# Designing a minibinder against a response regulatory domain

The target is a response regulatory domain-containing protein from Gemmatimonadota.

Target sequence: MSTPLAEPSVLLLTADLFFRAKLDGIVRAAGARVVTSLPADLAVVELERPDAPARIGELVDAGVGVLSFGSHVRARALREARARGAVAVPNAEIEQALRRALREAVE

Starting minibinder: SSEEFYRLLLRALELAAEDAGGDRDELRRYFRRFKRRMRKRLDAIGNPEYRRLFREAVRRFRRRYGLYQ

The two are predicted to dock like this:
Amino acid sequence: MSTPLAEPSVLLLTADLFFRAKLDGIVRAAGARVVTSLPADLAVVELERPDAPARIGELVDAGVGVLSFGSHVRARALREARARGAVAVPNAEIEQALRRALREAVE
Amino acid sequence: SSEEFYRLLLRALELAAEDAGGDRDELRRYFRRFKRRMRKRLDAIGNPEYRRLFREAVRRFRRRYGLYQ
């Protein structure tokens, strides 16, 4: 069991402001903080971003846990994110996935 | 719930203002994109109360930042 983090930091790389607001609220409700740059304990990447593949690669290479999300009909984007080392879930699952990741980081 | 939806609308628009960092051209661009995407969501939801809350949030934001173009 790794040492729990007192205040996890989360890098949010979104494309859609409504998703940005939802995820920001989840991070803050969990006692974590949103950061705008590395270092970060966790990164969340919206796959609709054109730079998502590059950012995932950089983050994974830096040792940052990466959670990504995208449309369920864009199966290739989800598979490619997983192949790069990220967790990748459909849009509908991202809120639950982020809550789970934050619980594990704090506990 | 409609209360949670309205809170998220206000927060999303607040984040647009923060991201714009005082640049009014960027703020107008973020505002237009947000409205376009939200209209598509509201069409899919089909709920008149959510449309009313969206219009209210947009009106409030437009007034606060003087976005009448």

All structures and changes in binding described here are computed, with each outcome reflecting how a predictive model rates that variant's interface.

## R33F and R41L

Both mutations fall in helix 2 of the starting design, our first baseline. Binder R33 only grazes target A15, whereas R41 forms a salt bridge with target D16 and lies against target F18.

The design is expected to be a much weaker binder and is dropped. The model cannot place it reliably on the target. Leucine keeps some of arginine's hydrophobic surface but cannot pair with an aspartate, a plausible cost, although R33F may also contribute.

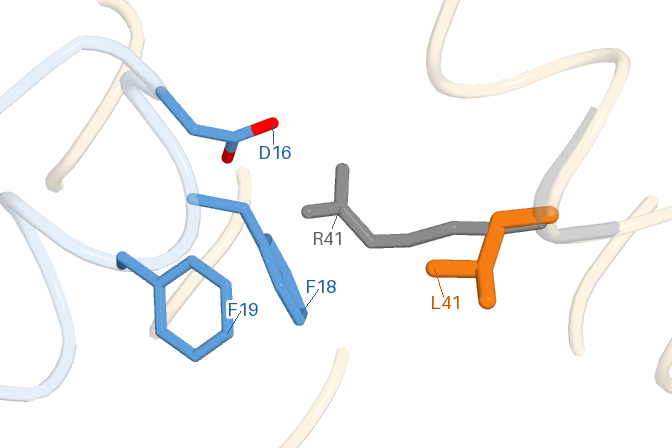
R41L laid onto the earlier pose near target D16, F18 and F19, with the old side chain gray, the new one orange and target residues blue. Here and below, any dashes link polar atoms that lie close in one sampled model; the text goes by what most predictions agree on, which may be fewer bonds.

## F5M and L9A

In helix 1 of the binder, F5 packs against target F18, and L9 brushes the same ring.

With both replaced, a much weaker binder is expected, so the baseline stands. No dependable binding mode emerges. Flexible methionine lacks phenylalanine's flat face and alanine has little reach, so together they probably leave target F18 poorly covered.

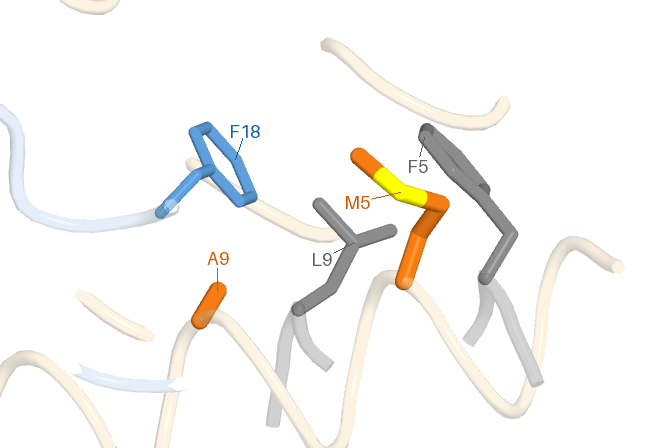
F5M and L9A beside target F18.

## F5H and R37A

This design alters both helices. Binder F5 rests on target F18, while R37 makes salt bridges with target D16 and E48.

It too is expected to bind far more weakly, and is set aside. Its position on the target is uncertain. Histidine is aromatic but smaller and more polar than phenylalanine, and alanine forms no salt bridges. This pair cannot tell us which change matters more.

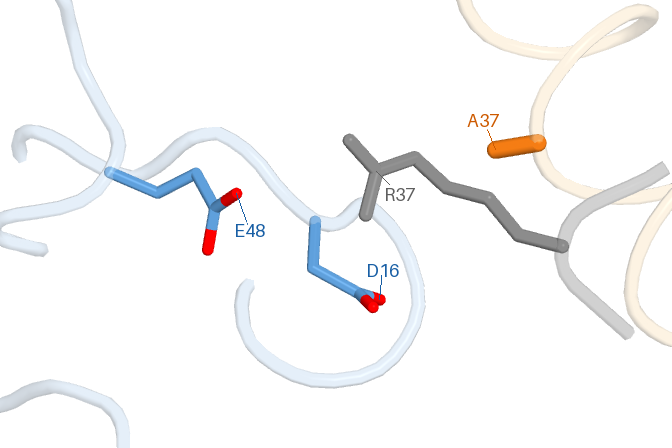
R37A with target D16 and E48.

## L15F and R37D

Binder L15, in helix 1, packs against target R20 and A21. The accompanying mutation reverses the charge of R37, the partner of target D16 and E48.

The result is expected to be a stronger binder and becomes the baseline.

F15 keeps leucine's contacts and extends to target D24. Meanwhile D37 loses both salt bridges and sits near the like charge of target D16, and binder R11 loses its salt bridge with target D24. The broader ring may outweigh these apparent costs, though its effect is not isolated. Evidently the model can do without the salt bridges of R37.

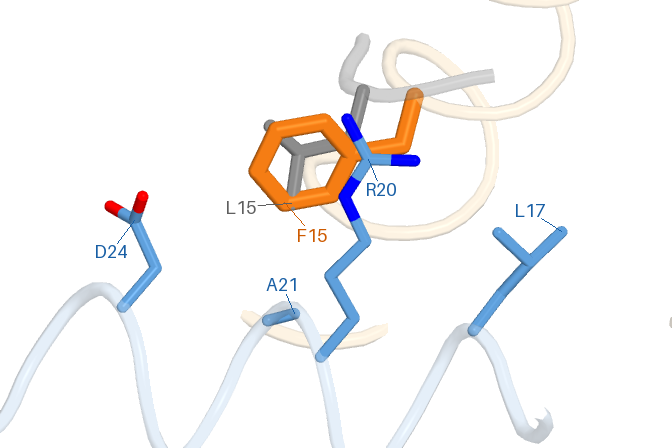
L15F with target L17, R20, A21 and D24.

## F5M and A12Y

Binder F5 contacts target F18, and the small A12, two turns along helix 1, sits against target L17.

We keep the baseline, because this design is expected to be a far weaker binder. The prediction settles on no clear pose. Tyrosine may be too large for the space alanine occupies, but F5M also appeared in an earlier unfavorable pair and could be responsible.

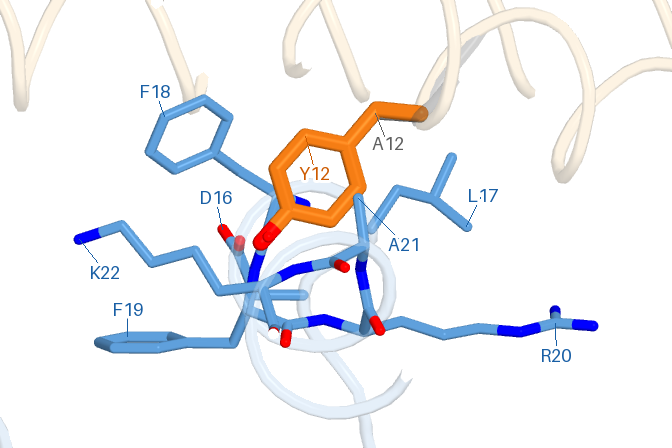
A12Y laid onto the earlier pose among target residues D16 to K22.

## F15W and D19V

Binder F15 spans target R20, A21 and D24. One turn further on, binder D19 forms a salt bridge with that same arginine.

Expected binding falls sharply, and neither mutation is kept. W15 retains contact with target R20 but loses A21 and D24, while V19 makes no lasting contact. The larger ring seems to fit less well, and valine offers the arginine no countercharge.

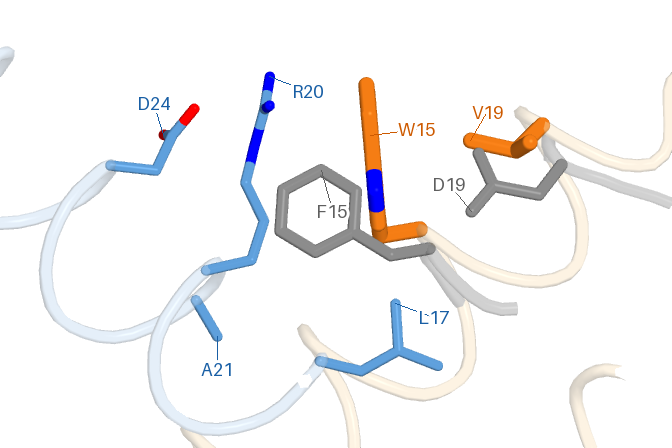
F15W and D19V near target L17, R20, A21 and D24.

## E18Y and D19Q

These mutations remove neighboring acidic residues from helix 1. Binder E18 is only marginally in touch with target R20, whereas D19 pairs with it directly.

This design is expected to be a much weaker binder than the baseline, which remains in place. Y18 finds no steady partner, and Q19 merely skims target L17. Glutamine can hydrogen bond but is neutral, so the loss of negative charge around target R20 is a likely explanation.

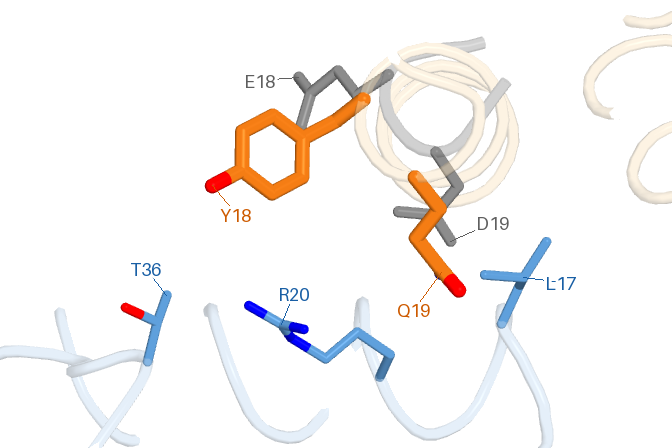
E18Y and D19Q with target L17, R20 and T36.

## R33Q and D37I

In helix 2, binder R33 lightly touches target A15, and D37 lies close to the similarly charged target D16.

The design is expected to bind about as well as the baseline and is not adopted. Q33 has no consistent contact, I37 just reaches target D16, and binder R11 regains its salt bridge with target D24. Removing a repulsion and restoring an ion pair sound helpful, yet here they bring no net predicted gain.

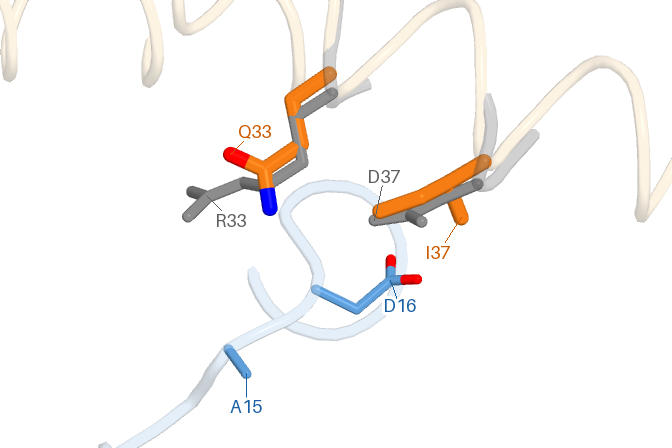
R33Q and D37I near target A15 and D16.

## L8M and A16I

Binder L8 nestles among target F18, A21 and K22. Binder A16, also in helix 1, sits at the edge of target L17.

A far weaker binder is expected, and the pair is discarded. The model gives no trustworthy arrangement of the complex. Methionine may fill the site less snugly than leucine, while isoleucine adds bulk close to the backbone and favors a helix less than alanine does.

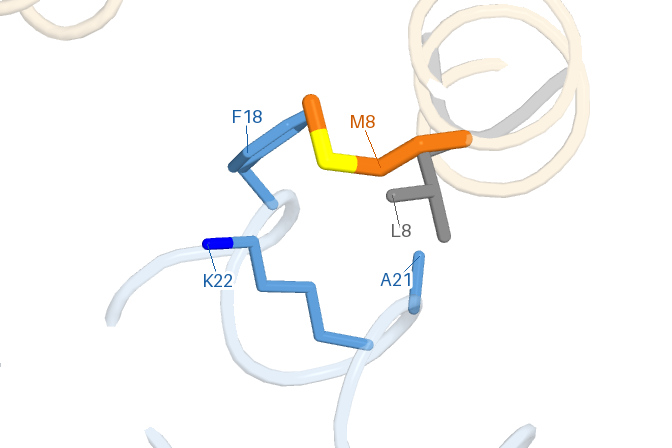
L8M laid onto the earlier pose against target F18, A21 and K22.

## D37N and N47S

Binder D37 faces the negative charge of target D16. N47 lies in a binder loop and has no regular contact with the target.

Together the mutations are expected to make a stronger binder, and this design is the new baseline.

N37 touches target D16 lightly, and S47 stays out of the interface. Asparagine removes the charge clash while keeping a similar shape. However, isoleucine also removed it, in a design that showed no gain. Asparagine's polarity or an indirect effect of S47 may matter, and the contacts do not settle the question.

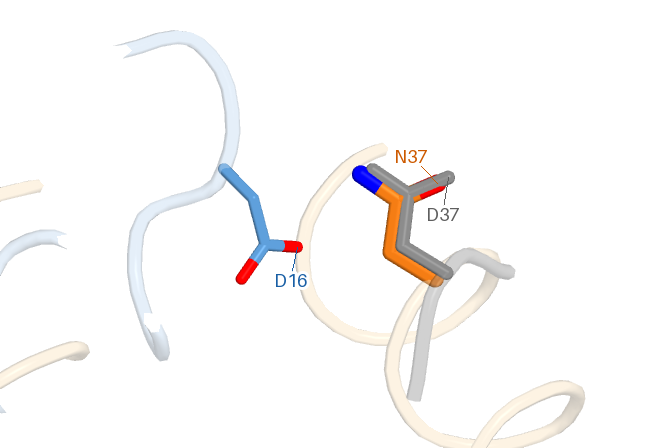
D37N beside target D16.

## S1P and A16L

S1, at the binder's N terminus, makes no steady target contact. Binder A16 just meets target L17.

The baseline holds, since this variant is expected to be a much weaker binder. It cannot be docked with confidence. Leucine suits helices well, so crowding is a better shared explanation for A16L and A16I than poor helix formation. Neither is tested alone, however.

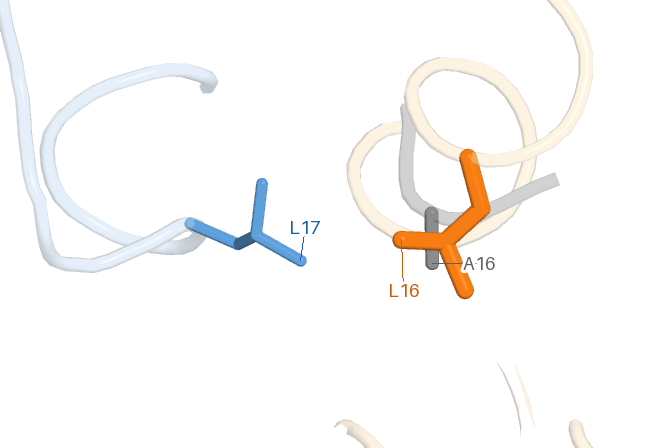
A16L beside target L17.

## A12W and F15L

Binder A12 rests against target L17, and F15 covers target R20, A21 and D24. The second mutation restores the starting leucine.

This combination is expected to bind much more weakly and goes no further. Its binding mode is unresolved. Since leucine supported an interface in the starting design, suspicion falls mainly on tryptophan, which could prop the helix away from the target.

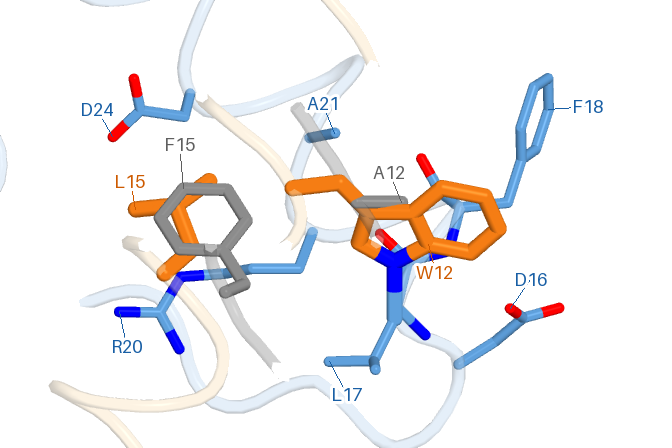
A12W and F15L with target D16, L17, F18, R20, A21 and D24.

## L8W and A12F

Two large rings now enter successive turns of helix 1. They replace binder L8, which touches target F18, A21 and K22, and binder A12, which touches target L17.

Again the expectation is a far weaker binder, and the baseline is retained. No convincing complex is predicted. Extra hydrophobic surface helps only where there is room for it, and these positions probably have little to spare.

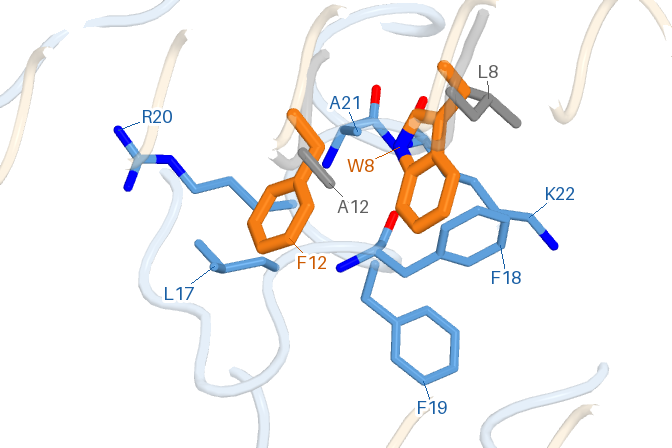
L8W and A12F laid onto the earlier pose among target residues L17 to K22.

## R11V and F15W

Binder R11 and F15 both pack against target A21, with F15 also reaching target R20 and D24.

Replacing them is expected to give a much weaker binder, so both stay. The model is unsure where this variant sits. Valine lacks the reach of arginine's long hydrocarbon stem, and tryptophan lost contact with target A21 earlier, so that alanine may be left uncovered.

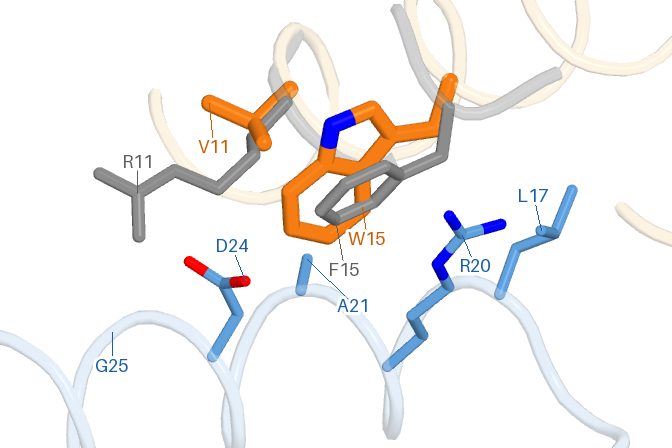
R11V and F15W near target L17, R20, A21, D24 and G25.

## L8Q and R11L

Binder L8 contacts target F18, A21 and K22, and R11 lies against A21 as well.

The design is rejected as a far weaker expected binder. It has no well-defined pose. Glutamine brings a polar amide into a largely hydrophobic contact, where it may find no hydrogen bonds to replace those with water. Leucine at position 11 also sacrifices length and charge.

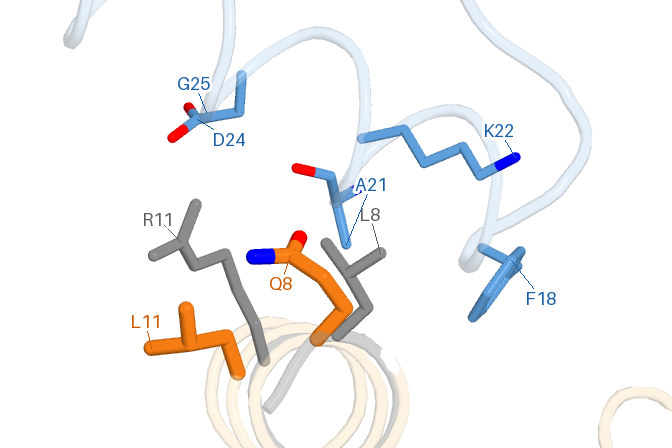
L8Q and R11L laid onto the earlier pose near target F18, A21, K22, D24 and G25.

## R11L and A12H

These adjacent binder residues have different partners: R11 meets target A21, and A12 meets target L17.

Binding is expected to be much weaker, leaving the baseline unchanged. The placement of the binder is again unreliable. Histidine, like tyrosine, tryptophan and phenylalanine, is far larger than alanine, which fits the idea of tight space at position 12. R11L may add a cost of its own.

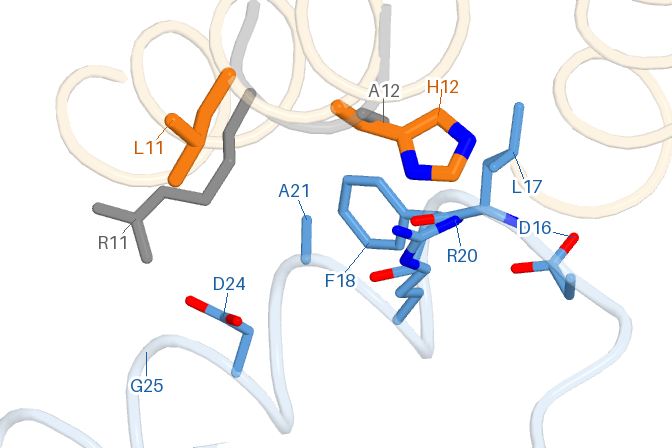
R11L and A12H laid onto the earlier pose near target L17, A21 and their neighbors.

## F15L and R41Q

Binder F15 packs on target R20, A21 and D24. In helix 2, R41 pairs with target D16 and leans on target F18.

Compared with the baseline, this is expected to be a far weaker binder, and it is not pursued. The prediction yields no secure pose. Leucine was workable at position 15 in the starting design, which suggests that glutamine's missing charge is the larger problem.

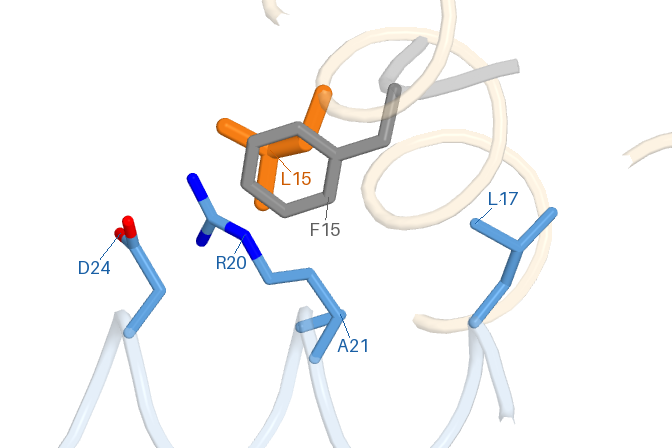
F15L with target L17, R20, A21 and D24.

## F5A and R41Q

Binder F5 and R41 approach target F18 from different helices, and R41 also forms the salt bridge with target D16.

The pair is expected to weaken binding greatly and is not carried forward. The model finds no credible way to seat this design. Removing the ring and shortening the arginine probably exposes target F18, while D16 loses its countercharge.

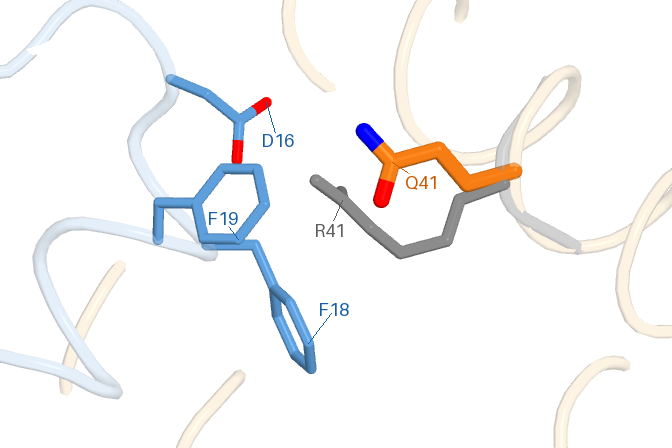
R41Q laid onto the earlier pose near target D16, F18 and F19.

## F15W and D19R

Both binder residues engage target R20, F15 through packing and D19 through a salt bridge. F15 also touches target A21 and D24.

This design is expected to be a much weaker binder, so the baseline stays. W15 again packs only against target R20, and R19 has no sustained contact. As with valine and glutamine, the salt bridge is gone, and arginine may also be repelled by the target's positive charge.

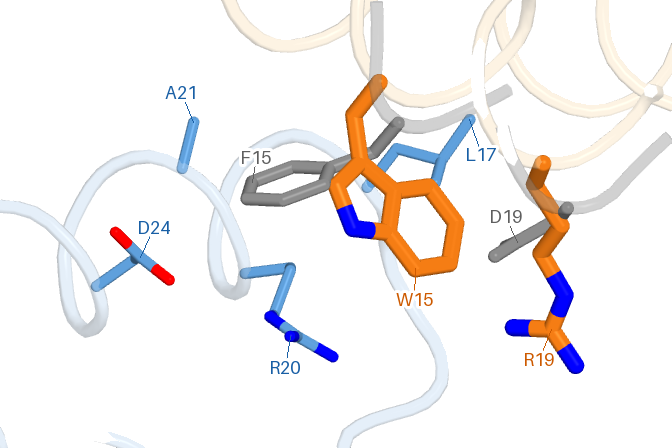
F15W and D19R near target L17, R20, A21 and D24.

## The final design

The best design carries L15F, R37N (by way of aspartate) and N47S. It is expected to be a much stronger binder than the starting design, and its interface is predicted with confidence.

Final sequence: SSEEFYRLLLRALEFAAEDAGGDRDELRRYFRRFKRNMRKRLDAIGSPEYRRLFREAVRRFRRRYGLYQ

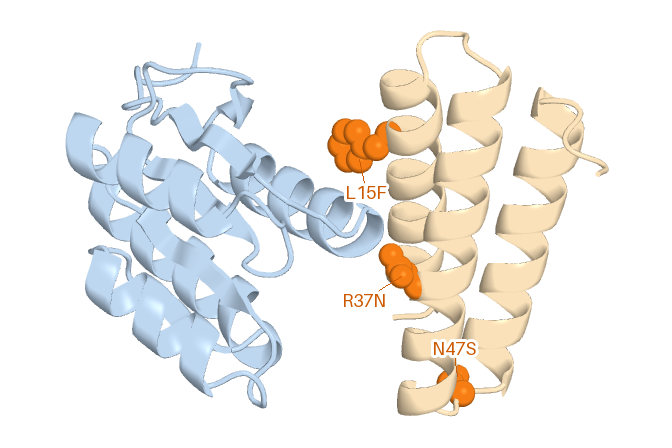
The final complex, with the target pale blue, the binder pale orange and the side chains that differ from the start as orange spheres.

## What the predictions favor

The binder grips a short, mostly helical stretch of the target from D16 to D24. Because the mutations come in pairs, the preferences at individual positions remain inferences.

The predictions favor a close hydrophobic fit. Binder F5, L8, L9 and M38 surround target F18, with L8 also reaching A21 and K22. Binder A12 and F34 cover target L17, although F34 and M38 are never varied. Position 15 does best with phenylalanine across target R20, A21 and D24, and position 11 with a long arginine against A21.

Two charge pairs persist in every favored design: binder D19 with target R20, and binder R41 with target D16. The salt bridges of binder R37, and that of R11 with target D24, appear dispensable. The best design has a neutral, polar asparagine at position 37.

The predictions argue against enlarging the alanines at binder positions 12 and 16, placing tryptophan at 8 or 15, making 5 or 8 more flexible or polar, shortening 5 or 11, and giving up the charge at 19 or 41.